User: The target is a sugar metabolism transcriptional regulator from Gammaproteobacteria, possibly just one domain of it, and the binder is an antibody Fv.

Target: MSILMELRNYLAERKRASLKDLATHFDTTDDAMRGMLEKWEQKGKVSRCAQPDCGGCTIGCAAGPGEIYEWVER

Starting design: VH: QVQLVQSGAEVKKPGSSVKVSCKVSGGIFYDFIANWVRQAPGQGLEWMGRILSVLGIINYAQKFQGRVTITADESTSTAYMELSSLRSEDTAVYYCARRDFELNREIWGQGTMVTVSS VL: DIQMTQSPSSLSASVGDRVTITCQASQDVGNELNWYQHKPGKAPNLLISDANKLQTGVPSRFSGSGSGTHFTFTISSLQPEDIATYYCQHRDNGKSLTFGQGTKLEIK

Modelled complex:
């Protein structure tokens, strides 16, 4: 299974994750992970949480871990 | 089952180059994430470099910078490691490896013995 | 580059003994330290990831602990099949890997 497919499946299961947690899990840099996530964003399968909130993107509401990515349900 | 199948043993002369292949085999296709590790006789494990082919990102260990080239061929699901300007101390078993993040396992090739002698 | 120093370089122990191997990193590596088993004629085998995460199929007698610069690998009850060289390895995510020099484990 490709790392792109592993990333997709990981987010489909977890629904959302921070960029830092994804990069650590997949043994890569934040920039490389952002590049891979952009490929799934372009296909409409993953979205960057534009404004993390306590309802949808609860991780780090006050001192967030940075970028949050979410699985797009269809 | 997914396997990493490496090319066969090689005997090389000092000053030449060797290119070791690492082919993904099994029912699942992989992009080319490969770490290359070697072990010389009587020595420990030594990381040589890594490729993330989906983004064209390659990292080399400082010791091998300038002598090692890591590439991938998506059409054949094969990664390559080429080491140039061979010396006798480059005699080693060379491995490729990839982490399976879904199964929480690491997949290693069987190793390729490279002997450098005149 | 970060240096990984293992202690001891070799050791002998009896079946059933508790075996402990340590790994010292030259810089703070957080939890990003792995333990490998390497038997002659075989590929290295990842036993423990991220300091303490036991890999699938690895017996529970193997464990790891530590963070920062000091890490410990333990075999709670040594078995004959545990004869191998053991390596700690630091993973600088997406950049590099560094192995310790190894610890050769023998059965008395």
């Amino acid at each position: 299974m490709s790392i792109l497919m592993e990333l997709r499946n990981y987010l489909a299961e977890r629904k959302r994750a921070s960029l830092k947690d994804l990069a650590t899990h997949f043994d890569t840099t934040d920039d490389a992970m952002r590049g891979m996530l952009e490929k799934w964003e372009q296909k409409g399968k993953v979205s960057r949480c534009a404004q993390p909130d306590c309802g949808g993107c609860t991780i780090g509401c006050a001192a967030g871990p940075g970028e949050i990515y979410e699985w797009v349900e269809r | 089952q997914v396997q990493l199948v490496q090319s066969g043993a090689e005997v090389k002369k000092p000053g030449s180059s060797v290119k070791v292949s690492c082919k993904v085999s099994g029912g699942i296709f992989y992009d080319f994430i490969a770490n290359w590790v070697r072990q010389a006789p009587g020595q420990g494990l030594e990381w040589m470099g890594r490729i993330l082919s989906v983004l064209g990102i390659i990292n080399y260990a400082q010791k091998f910078q300038g002598r090692v080239t890591i590439t991938a061929d998506e059409s054949t699901s094969t990664a390559y490691m080429e080491l140039s300007s061979l010396r006798s101390e480059d005699t080693a078993v060379y491995y490729c490896a990839r982490r399976d993040f879904e199964l929480n396992r690491e997949i290693w090739g069987q190793g390729t013995m490279v002997t450098v002698s005149s | 580059d970060i240096q990984m120093t293992q202690s001891p370089s070799s050791l002998s122990a009896s079946v059933g003994d508790r075996v402990t191997i340590t790994c010292q990193a030259s810089q703070d590596v957080g939890n990003e330290l792995n333990w490998y088993q390497h038997k002659p004629g075989k590929a290295p085998n990842l036993l423990i990831s991220d300091a303490n995460k036991l890999q699938t199929g690895v017996p529970s007698r193997f464990s790891g602990s530590g963070s920062g610069t000091h890490f410990t690998f333990t075999i709670s009850s040594l078995q004959p099949e545990d004869i191998a060289t053991y390596y700690c390895q630091h993973r600088d995510n997406g950049k590099s890997l560094t192995f310790g020099q190894g610890t050769k484990l023998e059965i008395k």

What is the site like?

Expert: It spans the target's N-terminus and first helix, a stretch around Phe26 and Asp27, and a helical face bearing Ala32, Gly35 and Met36. H: and L: mark the binder's heavy and light chains, each numbered sequentially; unprefixed residues are the target's. All structures and binding effects here are computed, not measured.

User: H:I28N, H:R98E and L:G94D together: keep or toss?

Expert: Toss; predicted binding is far worse. H:Arg98 forms a salt bridge with Glu6, and L:Gly94 hydrogen-bonds to Asp27, while H:Ile28 has no stable contact. Acids beside those target acids could repel them, but the variant cannot be placed reliably, and no substitution is isolated.

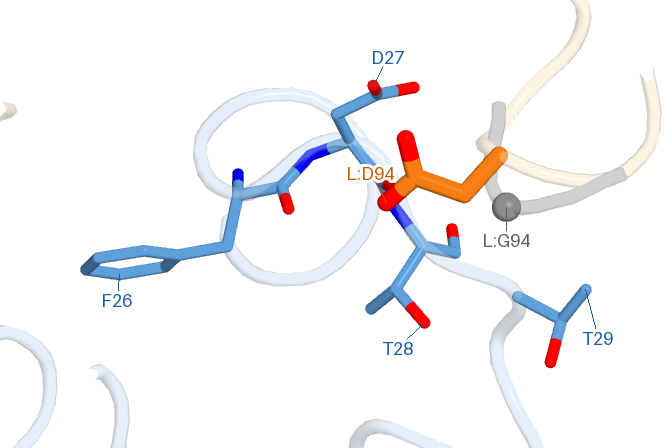
L:G94D overlaid on the earlier pose near Asp27, with the old side chain gray, the new one orange and target residues blue. Here and below, any dashes link polar atoms that lie close in one sampled model; the discussion ignores those that don't recur across predictions.

User: What does H:V54P do to target engagement?

Expert: It probably weakens it. H:Val54, in CDR-H2, rests against Leu4, Met36 and Lys39. The variant's pose is uncertain, but proline may distort the loop that meets this largely hydrophobic patch.

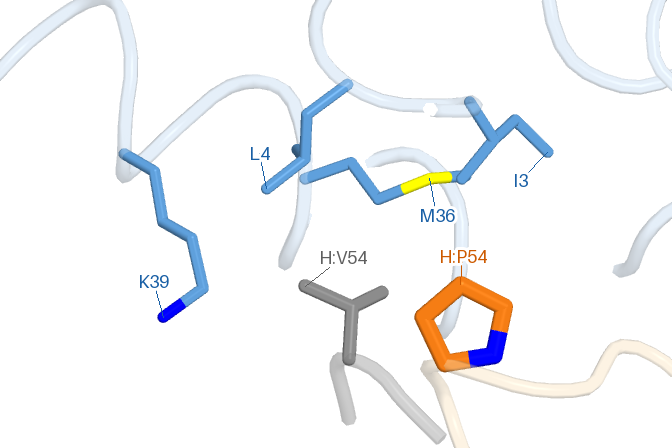
H:V54P with Ile3, Leu4, Met36 and Lys39.

User: Which binds more strongly, H:R50K or the working design?

Expert: The working design, by prediction. H:Arg50 in CDR-H2 hydrogen-bonds to Asp27's backbone. Lysine keeps the charge but may lack the reach, though no dependable pose confirms this.

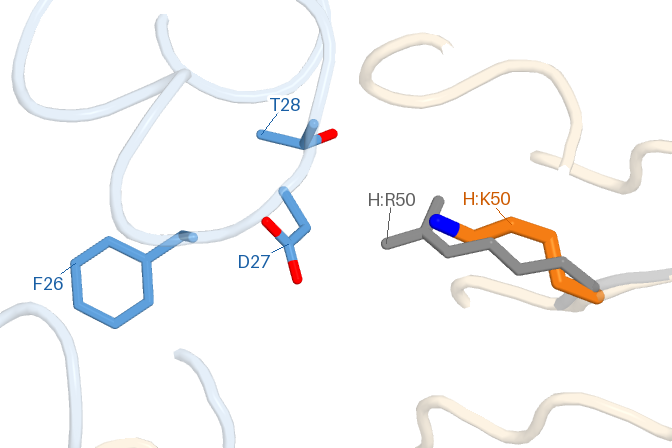
H:R50K with Phe26, Asp27 and Thr28.

User: True or false: H:D100I weakens binding.

Expert: False; predicted binding improves, and this becomes the working design. H:Asp100, in CDR-H3, sits near the similarly charged Glu6, whereas isoleucine lies against Met1. Trading repulsion for a hydrophobic contact plausibly helps, even though neighboring contacts shift and H:Glu102 now comes close to Glu6.

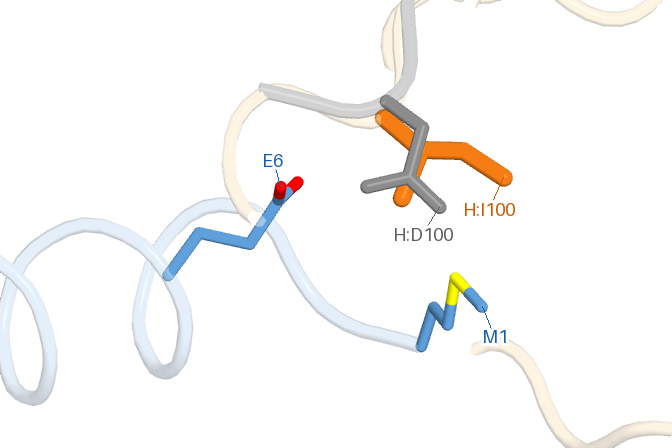
H:D100I with Met1 and Glu6.

User: Keep or toss H:F101L?

Expert: Toss; modelled binding drops sharply. H:Phe101 nestles among Ile3, Glu6, His25 and Phe26, and its backbone hydrogen-bonds to Glu6. The variant has no trustworthy placement; leucine may be too small to replace the flat ring.

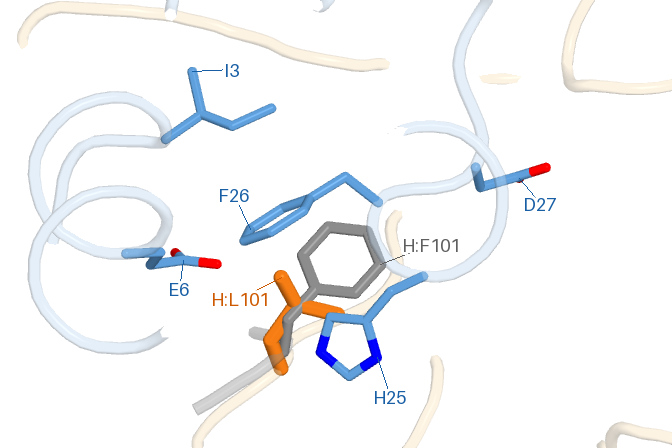
H:F101L with Ile3, Glu6, His25 and Phe26.

User: What should I expect from H:R98V, H:R99Q and H:F101R together?

Expert: Probably much weaker engagement, with no clear pose. These CDR-H3 substitutions remove H:Arg98's salt bridge to Glu6, the ring at H:101, and H:Arg99, which only grazes Glu6. Losing the ring could be enough, judging by the leucine variant, but the effects cannot be separated.

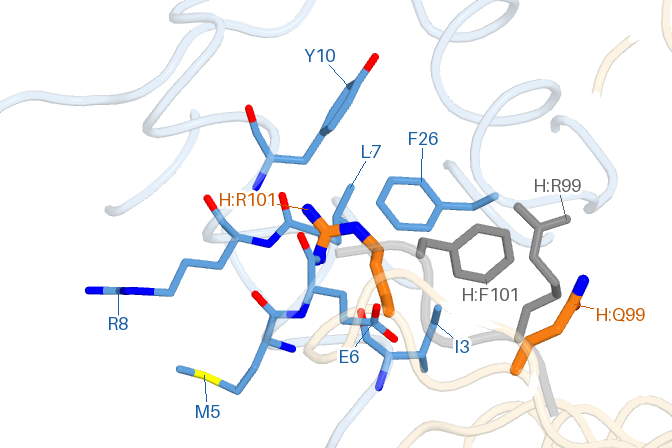
H:F101R and H:R99Q overlaid on the earlier pose near Ile3, Glu6 and Phe26.

User: How does L:N93D rank against the working design?

Expert: The working design is predicted to bind more strongly. This CDR-L3 position keeps its backbone hydrogen bond with Thr29, and H:Arg99 gains a salt bridge to Asp27, but L:Gly94 loses a hydrogen bond to Asp27. Extra negative charge near that acid may be unwelcome.

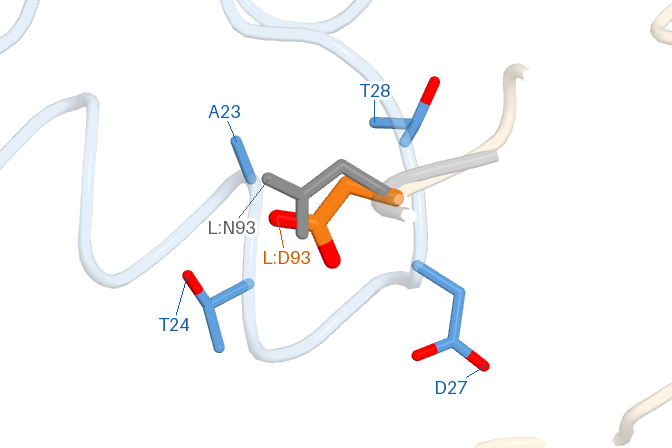
L:N93D with Thr24, Asp27 and Thr28.

User: True or false: L:L97R makes the binder hold less well.

Expert: False; it is expected to bind better, and it joins the working design. L:Leu97 in CDR-L3 makes no lasting contact, while arginine reaches Asp27 to form a salt bridge. L:Arg91, already paired with Asp27, adds a hydrogen bond to Thr24's backbone. The second positive partner likely explains the gain.

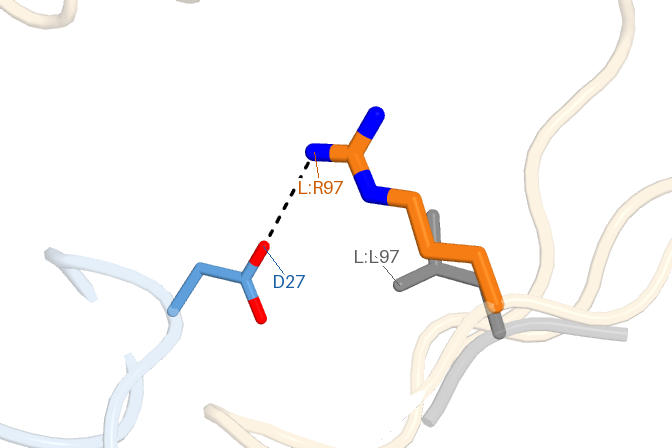
L:L97R with Asp27.

User: Is H:E102S one to keep or toss?

Expert: Toss; computed binding worsens. H:Glu102 in CDR-H3 hydrogen-bonds to Asn9, despite lying near Glu6's negative charge. Serine keeps the backbone bond to Glu6 and adds another hydrogen bond there, but loses Asn9. That link may be worth more than relieving the repulsion.

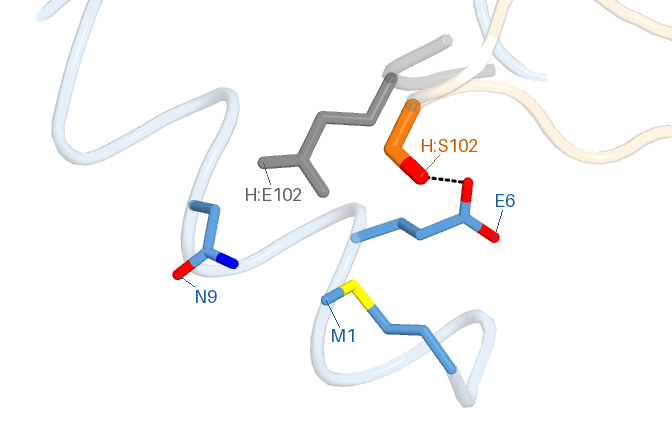
H:E102S with Met1, Glu6 and Asn9.

User: Predict the consequence of H:D31L.

Expert: Probably far weaker engagement. H:Asp31 in CDR-H1 sits against Ser2 and Ile3, hydrogen-bonding to Ser2 and to Ile3's backbone. Aspartate suits the exposed backbone amides at the start of a helix. Leucine cannot accept those bonds, a likely cause, although its pose is unresolved.

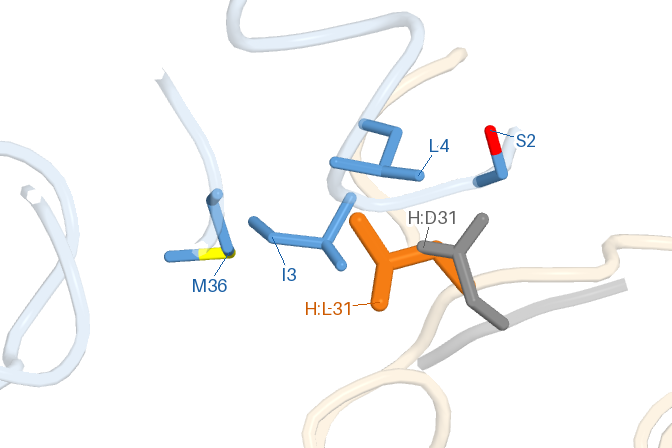
H:D31L overlaid on the earlier pose near Ser2 and Ile3.

User: Which is stronger, H:F29D or the working design?

Expert: Neither; they look equivalent in the predictions, so the working design stands. H:Phe29 in CDR-H1 touches Met1. Aspartate keeps that contact, touches Ser2 and hydrogen-bonds to its backbone, without evident benefit.

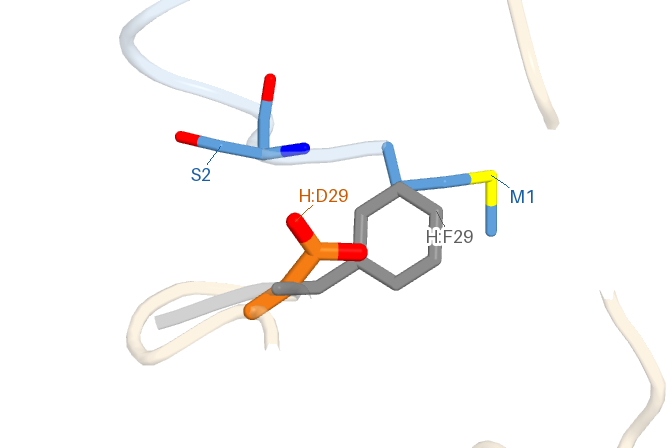
H:F29D with Met1 and Ser2.

User: True or false: H:F29W reduces binding.

Expert: False; it is predicted to bind about as well, and is not carried forward. Tryptophan meets Met1 just as phenylalanine does. With a small acid and a large ring both tolerated, this position seems undemanding.

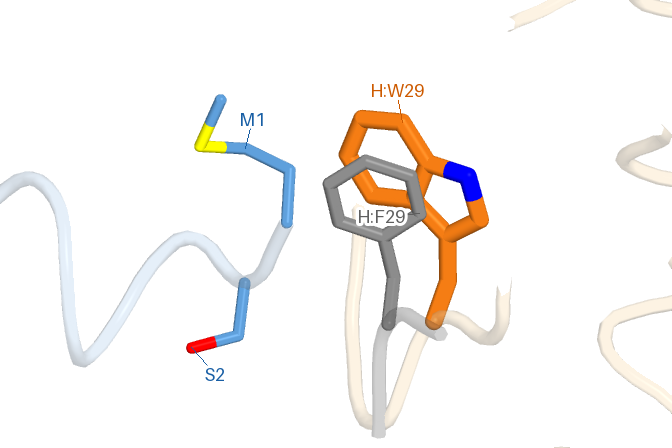
H:F29W with Met1 and Ser2.

User: H:F29I, L:N93R and L:G94F together: keep or toss?

Expert: Toss; predicted binding is much worse. H:Ile29 still touches Met1. L:Arg93 contacts Thr28 and forms a salt bridge with Asp30, where asparagine only skims the surface. L:Phe94 leans on Thr29 but lacks glycine's backbone bonds to Asp27. H:Val54 also loses Lys39, and L:Lys95 loses Thr29. Given the tolerance at H:29, I suspect the light-chain pair, though neither is isolated.

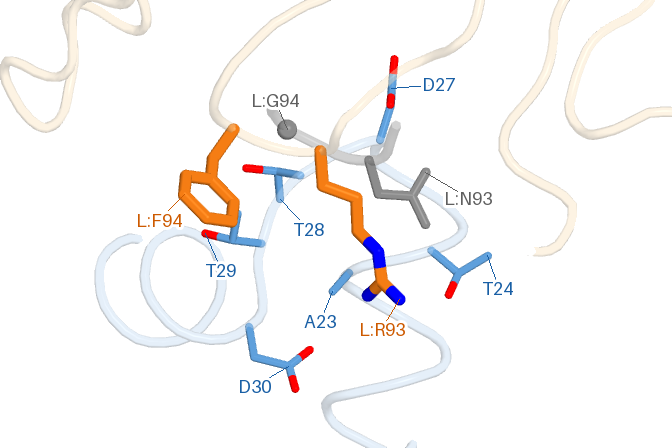
L:N93R and L:G94F with Asp27, Thr28, Thr29 and Asp30.

User: What happens to engagement with H:F101Y, L:E32L and L:D92N?

Expert: It probably strengthens, and all three enter the working design. H:Tyr101 retains the ring's contacts except Asp27 and adds a hydrogen bond to Phe26's backbone. L:Leu32 in CDR-L1 meets Thr24, where glutamate has no consistent contact. L:Asn92, like the aspartate it replaces, only brushes Asp27, but is uncharged. Elsewhere, H:Tyr30 gains a backbone bond with Met1, and L:Asn93 contacts Thr28. Any of the three substitutions could contribute.

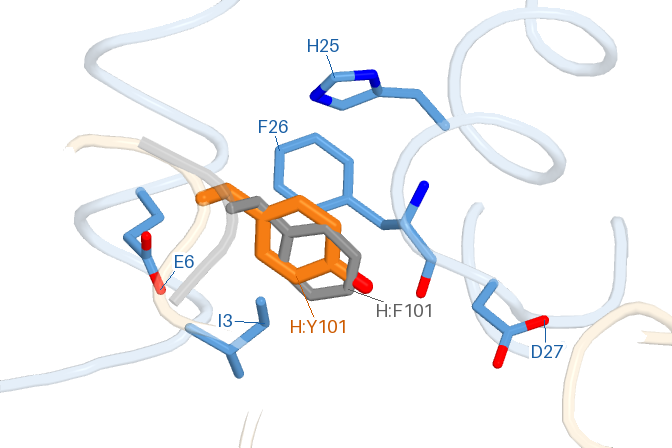
H:F101Y with Ile3, Glu6, His25, Phe26 and Asp27.

User: How does H:F29D rank against this working design?

Expert: They appear equivalent in predicted binding, so phenylalanine stays. Where the ring rests on Met1, aspartate hardly reaches Met1 or Ser2. Met1 loses contacts with H:Ile28, H:Tyr30 and H:Ile100 but gains H:Arg98 and H:Glu102, suggesting an adaptable terminus.

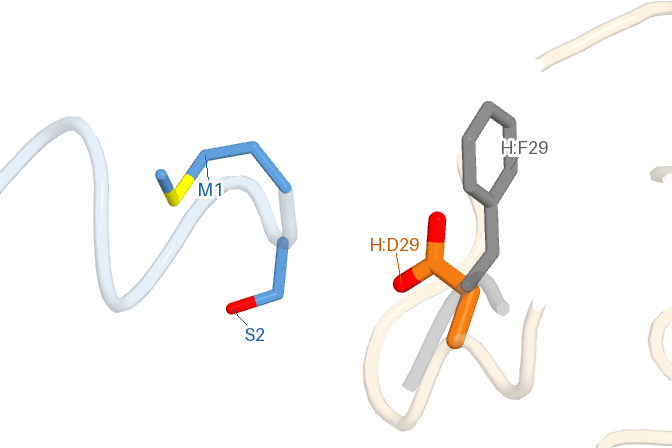
H:F29D with the target's Met1 and Ser2.

User: Which design is best overall?

Expert: The one carrying H:D100I, H:F101Y, L:E32L, L:D92N and L:L97R. It is predicted to bind far better than the starting design, with moderate confidence in the interface.

Final design: VH: QVQLVQSGAEVKKPGSSVKVSCKVSGGIFYDFIANWVRQAPGQGLEWMGRILSVLGIINYAQKFQGRVTITADESTSTAYMELSSLRSEDTAVYYCARRIYELNREIWGQGTMVTVSS VL: DIQMTQSPSSLSASVGDRVTITCQASQDVGNLLNWYQHKPGKAPNLLISDANKLQTGVPSRFSGSGSGTHFTFTISSLQPEDIATYYCQHRNNGKSRTFGQGTKLEIK

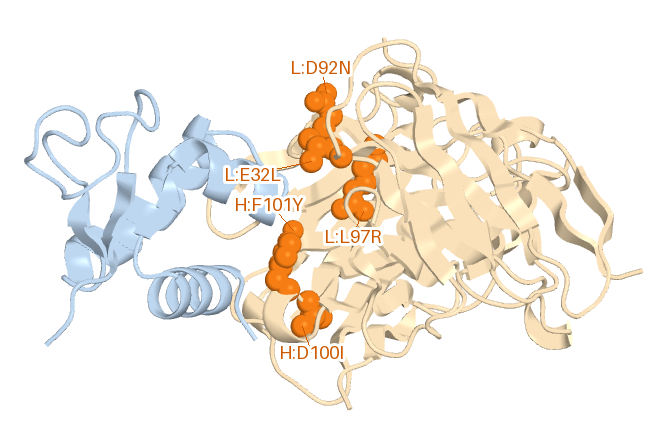
The whole final complex, with the target pale blue, the binder pale orange and side chains that differ from the start as orange spheres.

User: What does this target want from a binder?

Expert: The predictions favor an aromatic ring at H:101 between Ile3, Glu6, His25 and Phe26, with a hydrophobic side chain at H:100 against Met1. They favor hydrogen-bond acceptors at H:31, facing Ser2 and Ile3, and at H:102, reaching Asn9. Around Asp27, they favor arginines at H:50, L:91 and L:97, and probably glycine at L:94 for backbone bonding. Hydrophobic CDR-H2 residues, including H:Val54 and H:Leu55, cover the Met36 face, while H:29 tolerates variety.

They disfavor proline at H:54, lysine at H:50, leucine at H:31 or H:101, and acids at H:100 or L:93. Removing an acid is not always a predicted gain, however: H:Glu102 outperforms serine even beside Glu6.